Side-chain swaps in a nanobody against a MarR family regulator

The target, a MarR family winged helix-turn-helix transcriptional regulator from Ezakiella: MNEEITKTVVSMHHMIAHIDSKIEVIAKRFGVTLSQYFVLEALHNNGELAVNELQEEILDSNAAISLVIKNLEKHKLISRRLDDEDRRKNLLSLTDFGRDVIERAYPKVLEMYEEELQVYSPEEIQTLKKLIAKYERA

The starting binder, a nanobody (VHH): QVQLQESGGGLVEAGGSLRLSCLGSGLFSSIGYMGWFRQAPGKEREFVASIIRSDGSTNYADSVKGRFTISRDNAKNTVYLQMSSLKPEDTAVYYCAGLRPGDSAVWGQGTQVTVSS

Here is the predicted structure of the unmutated complex.
């Protein structure tokens, strides 16, 4: 077994878990869970999305995304409409309520990302981005 | 559980002032986000103002900036909306809402504000 590959994968897992736990702490200040935050963030950054597009934007394999969407809709943070051109396609968007929540939380999460990754030089960030993109193209 | 009740609505002349109150019961301190929303006849519910418990920061809809002030008194379990320079366009049912972690949102029943010209 290649110990360096194993250690690298474990380290990436720990890094993501650590960052996610900090997002969760921030999200709780604004009254939402981590999973809810990711849905609101995806809609904030991309605008209106179909459910399948939203699932692709949120790379959270552990989330029951349909339940998270149902709950956000129930509590009026997002709304749903049928696509004018494909009536089987549901489109999701932020309400004014959801928009206020994410617009308050998102800048704090961005600040946290900068703080967490300041251990890297700009060149190192570019290298990391390049390596991650190489995996995603495979 | 948390319940919210609005009060302070009524009829007021244009240019006047009114203070709405949102009284919370139950685990009010667990609510990190409090907001005021309003709904005029035939329109969708819209955001008015919000306040975050942890740092006291506020946000306002553009249509009310400079005229409305949101505040929170944790000792009294109450969130206020001080409205001044009221316009007929401000006529609506005003609702308070709170968000708790764990996907619970709480809404009040609403209070009518009517601004006459």
């Amino acid at each position: 077994m290649n110990e360096e590959i194993t250690k690298t994968v474990v380290s990436m897992h720990h890094m993501i878990a650590h960052i996610d736990s900090k997002i969760e702490v921030i999200a709780k200040r604004f009254g939402v869970t981590l999973s809810q935050y990711f849905v609101l963030e995806a809609l904030h950054n991309n605008g209106e999305l179909a459910v399948n597009e939203l699932q692709e934007e949120i790379l959270d394999s552990n989330a029951a995304i349909s339940l998270v969407i149902k709950n956000l809709e129930k509590h009026k943070l997002i709304s749903r409409r049928l696509d004018d051109e494909d009536r089987r396609k549901n489109l999701l968007s932020l309400t004014d309520f959801g928009r206020d929540v994410i617009e308050r939380a998102y800048p704090k999460v961005l600040e946290m990302y900068e703080e967490e990754l300041q251990v890297y030089s700009p060149e190192e960030i570019q290298t990391l981005k390049k390596l991650i993109a190489k995996y995603e193209r495979a | 559980q948390v319940q919210l009740q609005e009060s302070g609505g009524g009829l007021v002349e244009a240019g006047g002032s009114l203070r709405l109150s949102c009284l919370g019961s139950g685990l009010f301190s667990s609510i990190g986000y409090m907001g005021w929303f309003r709904q005029a006849p035939g329109k969708e519910r819209e955001f008015v103002a919000s306040i975050i418990r942890s740092d006291g920061s506020t946000n306002y809809a553009d249509s009310v900036k400079g005229r409305f002030t949101i505040s929170r008194d944790n000792a009294k379990n109450t969130v206020y909306l001080q409205m001044s320079s009221l316009k007929p366009e401000d006529t609506a049912v005003y609702y308070c809402a709170g968000l708790r972690p764990g996907d619970s949102a709480v809404w009040g029943q609403g209070t009518q504000v009517t601004v006459s010209s």

Residues were numbered sequentially along each chain, without an antibody numbering scheme. All structures and binding outcomes here were computed, and none were measured.

The site spanned helices and loops of the target. Binder Tyr33, Phe37, Leu99 and Trp107 gathered around target Phe97, while binder Tyr33, Ser50, Ser57 and Asn59 hydrogen-bonded to target Asp100 or Arg104. The binder's CDR3 also reached target Gly31 and His75. Each mutant was built from the best design so far, the incumbent, and compared with it.

1. The p.Arg53Met and p.Ser104Gly swaps were predicted to help binding. Position 53 in CDR2 had no lasting target contact with either side chain, and position 104 in CDR3 only grazed target His75 before and after. Binder Leu99 gained packing on target Val101, but the swapped residues' own contacts did not explain the result. Both swaps were carried forward.

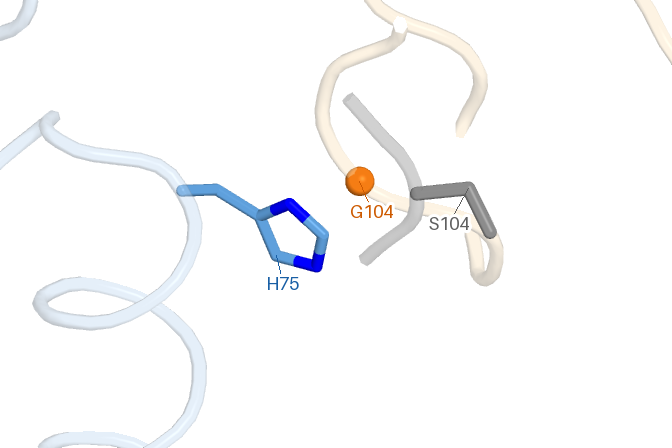
The p.Ser104Gly swap beside target His75, with the old side chain gray, the new one orange and target residues blue. Dashes in these pictures mark polar contacts in a single prediction; the text follows the consensus of the predictions, so the two can differ.

2. Judged against the incumbent, the p.Ile52Thr and p.Arg100Leu mutant's modelled hold was looser. In CDR2, Ile52 had packed on target Phe30 and Arg104, whereas Thr52 hydrogen-bonded to that arginine. Position 100 in CDR3 still only brushed target Gly31. Binder Tyr33 gained target Phe30, and binder Leu99 lost target Val101. The cost could not be assigned to either swap, and the incumbent stayed.

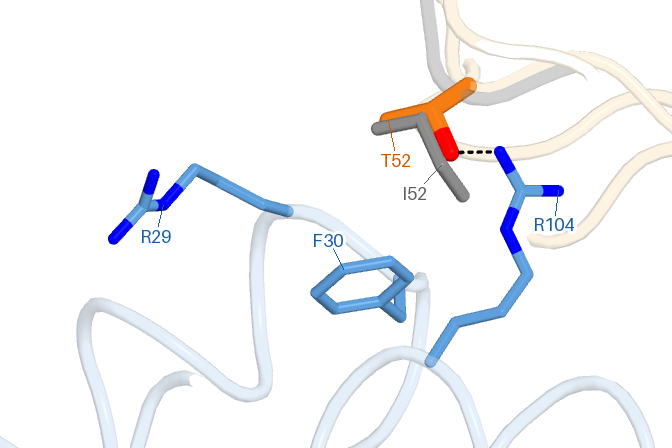
The p.Ile52Thr swap with target Arg29, Phe30 and Arg104.

3. The p.Ser50Trp and p.Asp103Tyr mutant lost a great deal of predicted affinity and could not be placed reliably on the target. Ser50 in CDR2 had hydrogen-bonded to target Asp100 and Arg104, while Asp103 in CDR3 had only skimmed target His75. A bulky indole probably could not fit where the small hydroxyl had served, though the tyrosine may have contributed. Neither swap was kept.

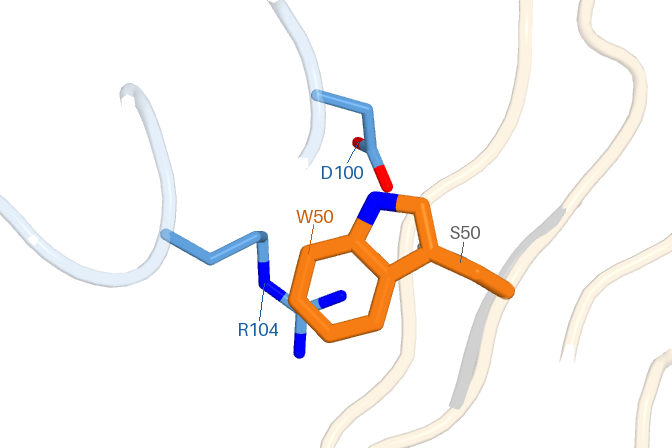
The p.Ser50Trp swap, laid onto the earlier design's pose, with target Asp100 and Arg104.

4. The p.Met53Arg, p.Arg100Ser and p.Gly104Pro mutant looked like a step backward in the prediction. Positions 53 and 100 remained marginal to the interface. Pro104 packed on target His75, and binder Pro101 reached target Val32, but binder Leu99 lost target Val101 and binder Ala105 lost target Phe97. Proline restricts the backbone and may have shifted CDR3 unfavorably. The incumbent stood.

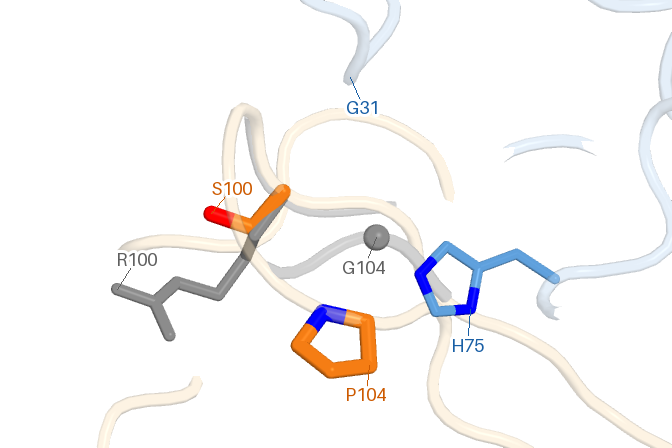
The p.Gly104Pro and p.Arg100Ser swaps with target Gly31 and His75.

5. The p.Tyr33Ala and p.Leu99Phe swaps were predicted to hurt binding severely, leaving no trustworthy pose. Tyr33 in CDR1 had packed on target Phe97, Asp100 and Val101 and hydrogen-bonded to the aspartate. Leu99 in CDR3 had lain against target Gly31, Leu77, Phe97 and Val101. Alanine removed both ring and hydroxyl, and phenylalanine may have crowded the leucine's space. Both were discarded.

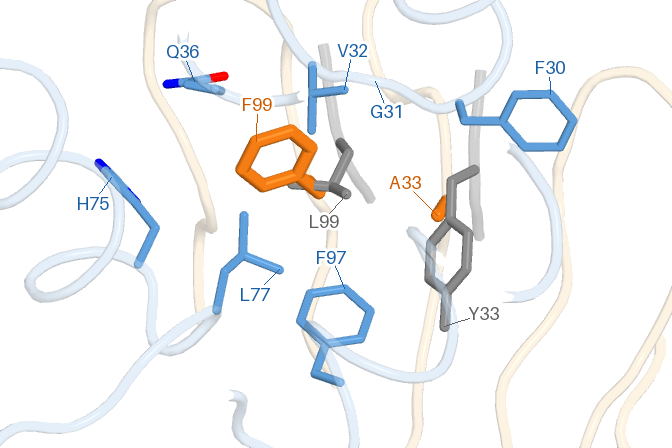
The p.Leu99Phe and p.Tyr33Ala swaps with target Phe30, Gly31, Leu77, Phe97 and neighbors.

6. With p.Leu99Glu and p.Pro101Gln, the computed hold was far looser than the incumbent's, and no dependable pose emerged. Glutamate put a charge in place of Leu99's largely nonpolar contacts, and burying an unpaired charge is generally costly. Pro101 had rested on target Lys28 and Gly31, and its ring may also have braced CDR3. The incumbent remained.

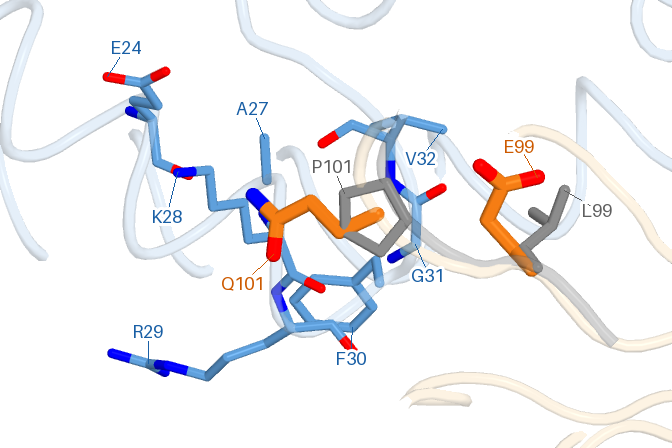
The p.Leu99Glu and p.Pro101Gln swaps, laid onto the earlier design's pose, with target residues including Lys28, Phe30, Gly31 and Val32.

7. The p.Ile52Trp, p.Leu99Ser and p.Arg100Leu mutant lost predicted affinity heavily, and its placement was uncertain. Serine was probably too small and polar to replace Leu99 against target Leu77 and Phe97. Tryptophan may have overfilled Ile52's place by target Phe30 and Arg104, while binder Arg100 had had little contact to lose. None of the swaps was retained.

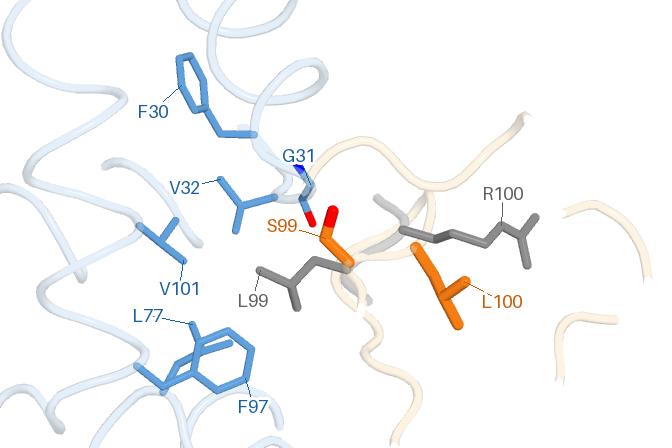
The p.Leu99Ser and p.Arg100Leu swaps, laid onto the earlier design's pose, with target residues including Gly31, Leu77, Phe97 and Val101.

8. The p.Gly32Ala, p.Met34Val and p.Ser54Ile mutant looked like an improvement in the model. Ile54 in CDR2 packed on target Arg29, which serine had only grazed; an arginine's aliphatic stem can accept a nonpolar partner. In CDR1, Ala32 added a light touch on target Phe30, and position 34 stayed out of contact. Binder Leu99 lost target Val101. The new packing plausibly helped, and all three swaps entered the incumbent.

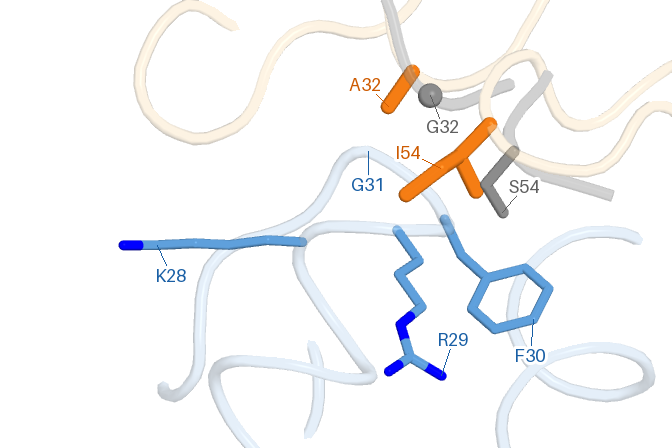
The p.Gly32Ala and p.Ser54Ile swaps with target Lys28, Arg29, Phe30 and Gly31.

9. The p.Ile52Thr, p.Arg100Ser and p.Asp103Glu swaps were predicted to help binding. Thr52 kept the isoleucine's packing on target Phe30 but left target Arg104, and positions 100 and 103 remained peripheral. Binder Tyr33 gained target Phe30, and framework Phe47 gained a backbone hydrogen bond to target Asp96. Thr52 and Ser100 had each appeared in a losing mutant, so their value may have depended on context. All three were carried forward.

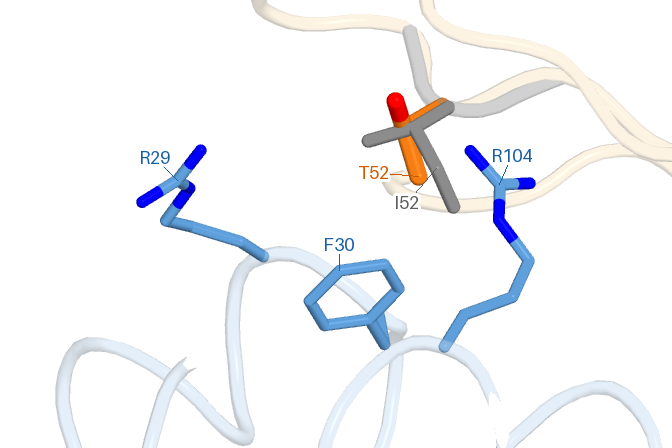
The p.Ile52Thr swap with target Arg29, Phe30 and Arg104.

10. Against this incumbent, the p.Tyr33Leu, p.Ser50Leu and p.Gly104Tyr mutant's predicted hold was much looser, with no credible pose. Leucines could not supply the side-chain hydrogen bonds that Tyr33 and Ser50 had made to target Asp100, nor Ser50's to target Arg104. Tyr104 also added bulk where glycine had just touched target His75. The lost polar contacts were a likely cause, and the mutant was dropped.

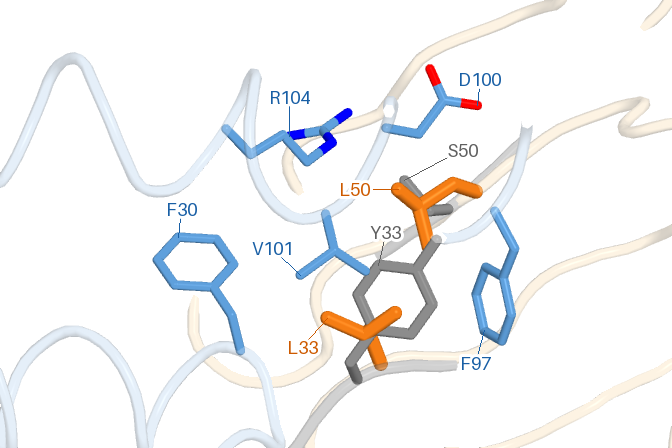
The p.Tyr33Leu and p.Ser50Leu swaps with target Phe30, Phe97, Asp100, Val101 and Arg104.

11. The p.Ala32Gly, p.Ile54Val and p.Gly102Leu mutant lost predicted affinity. In the incumbent, Ala32 packed on target Arg29 and Ile54 brushed it; Gly32 only grazed it, and Val54 fell out of contact. Position 102 in CDR3 had no steady partner either way. Binder Leu99 gained target Val32, but binder Phe47 let go of target Asp96. Thinner cover on the arginine may have mattered. The incumbent was unchanged.

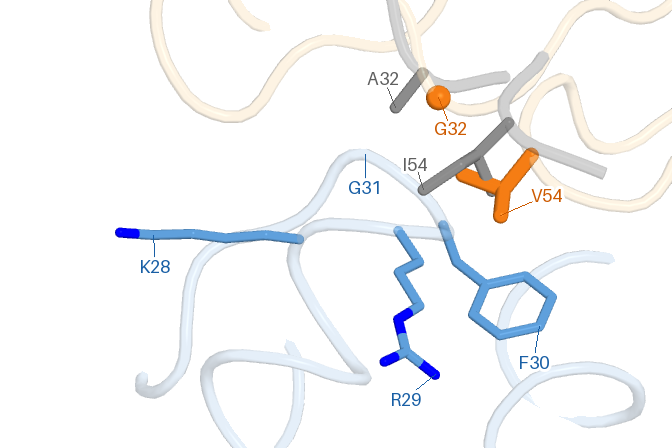
The p.Ala32Gly and p.Ile54Val swaps with target Lys28, Arg29, Phe30 and Gly31.

12. The p.Leu99Ala, p.Pro101Ile and p.Ala105Pro mutant looked like a large step backward in the prediction. Ala99 lost target Leu77 and only skimmed target Gly31 and Phe97. Pro105, lacking an amide hydrogen, lost alanine's backbone hydrogen bond to target His75, and binder Ala97 left target Phe97. Ile101 added packing on target Val32, which apparently could not compensate. The swaps were rejected.

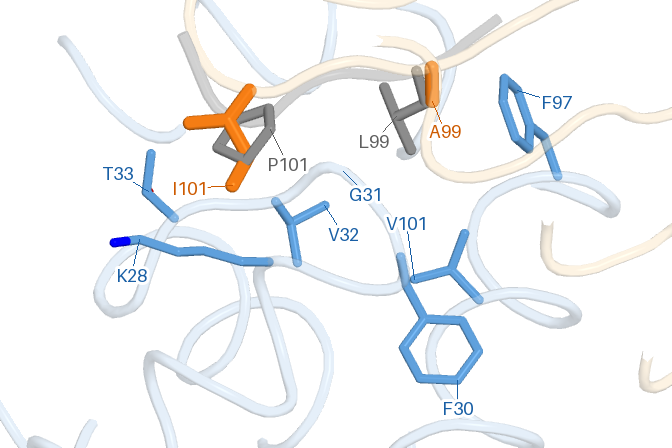
The p.Pro101Ile and p.Leu99Ala swaps with target residues including Lys28, Gly31, Val32 and Phe97.

13. The p.Ser50Asp and p.Ala105Asn swaps were predicted to hurt binding badly, and the pose became unreliable. Aspartate put a negative charge where Ser50 had bonded to target Asp100, so repulsion may have outweighed any attraction to target Arg104. Asparagine was larger and more polar than Ala105, which had packed on target His75 and Phe97. Neither swap survived.

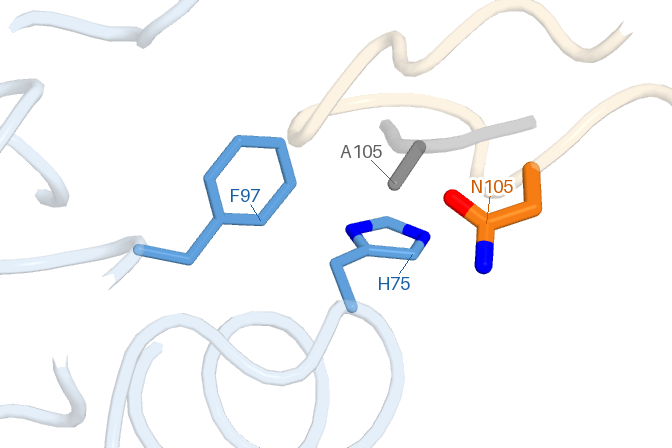
The p.Ala105Asn swap with target His75 and Phe97.

14. With p.Tyr33Phe, p.Ile51Leu and p.Asp55Asn, the modelled hold was far looser than the incumbent's. Phe33 kept most of the tyrosine's packing and reached target Arg104, but lost target Phe30 and the hydrogen bond to target Asp100. In CDR2, neutral Asn55 lost the aspartate's salt bridge to target Arg29, while position 51 still only brushed target Arg104. Binder Ala105 also left target Phe97. These conservative swaps probably removed important polar links, and the incumbent stayed.

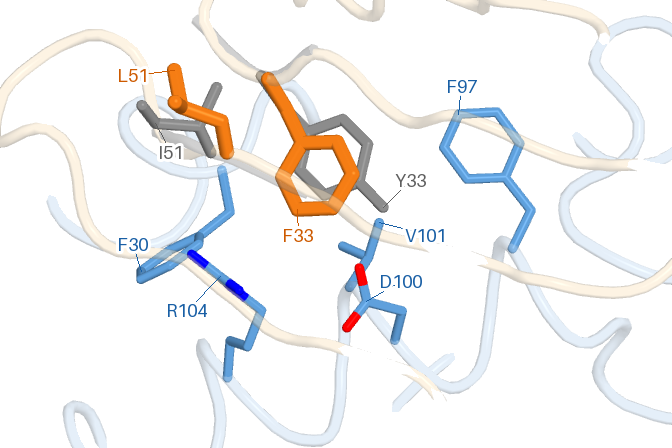
The p.Tyr33Phe and p.Ile51Leu swaps with target Phe30, Phe97, Asp100, Val101 and Arg104.

15. The p.Ala32Gly, p.Thr52Ile and p.Gly104Ser mutant, which restored three starting residues, lost much predicted affinity. Ile52 regained target Arg104, and Ser104 packed on and hydrogen-bonded to target His75. However, Gly32 no longer packed on target Arg29, binder Phe47 lost its backbone bond to target Asp96, and binder Ala105 lost target Phe97. The contacts did not fully explain so large a drop. The incumbent was kept.

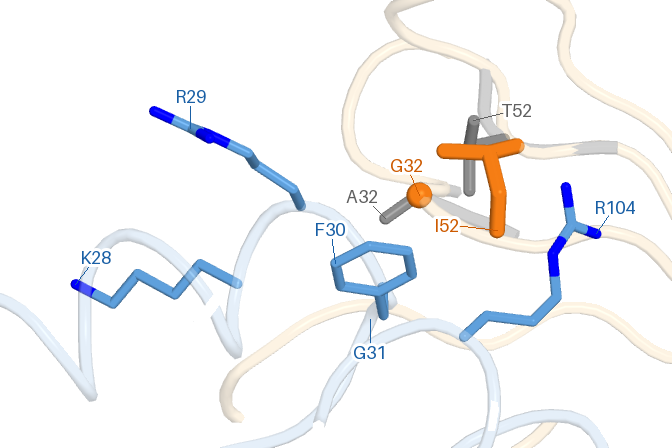
The p.Thr52Ile and p.Ala32Gly swaps with target Lys28, Arg29, Phe30, Gly31 and Arg104.

The best design was mutant 9, which had a confidently modelled interface and was predicted to bind far better than the start. It carried p.Gly32Ala, p.Met34Val, p.Ile52Thr, p.Arg53Met, p.Ser54Ile, p.Arg100Ser, p.Asp103Glu and p.Ser104Gly.

Its sequence: QVQLQESGGGLVEAGGSLRLSCLGSGLFSSIAYVGWFRQAPGKEREFVASITMIDGSTNYADSVKGRFTISRDNAKNTVYLQMSSLKPEDTAVYYCAGLSPGEGAVWGQGTQVTVSS

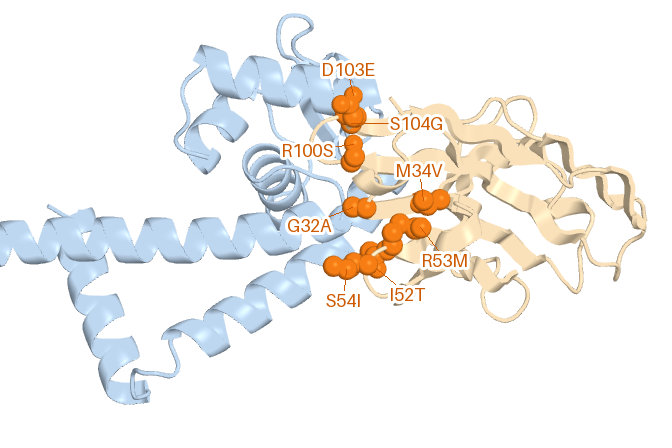
The final complex, with the target pale blue, the binder pale orange and side chains that differ from the start as orange spheres.

No swap was tested alone, so the lessons for each position remained inferences. Around target Phe97, the predictions favored a nonpolar cluster: leucine at binder position 99, small Ala105, and the untested framework aromatics Phe37 and Trp107. At target Asp100 and Arg104, they favored neutral hydrogen-bonding partners, namely binder Tyr33 with both ring and hydroxyl and compact Ser50, alongside the untested Ser57 and Asn59. Along target Lys28 to Gly31, they favored binder Ala32, Thr52, Ile54, Pro101 and an acidic Asp55. Beside target His75, they favored glycine at binder position 104.

The predicted gains came from swaps at or beyond the rim of the interface. Every mutant that altered binder Tyr33, Ser50, Leu99 or Ala105 fared far worse. The predictions therefore argued against bulk or negative charge at 50, against removing the hydroxyl at 33, and against a smaller, charged or aromatic residue at 99, even when a companion swap brought a new contact.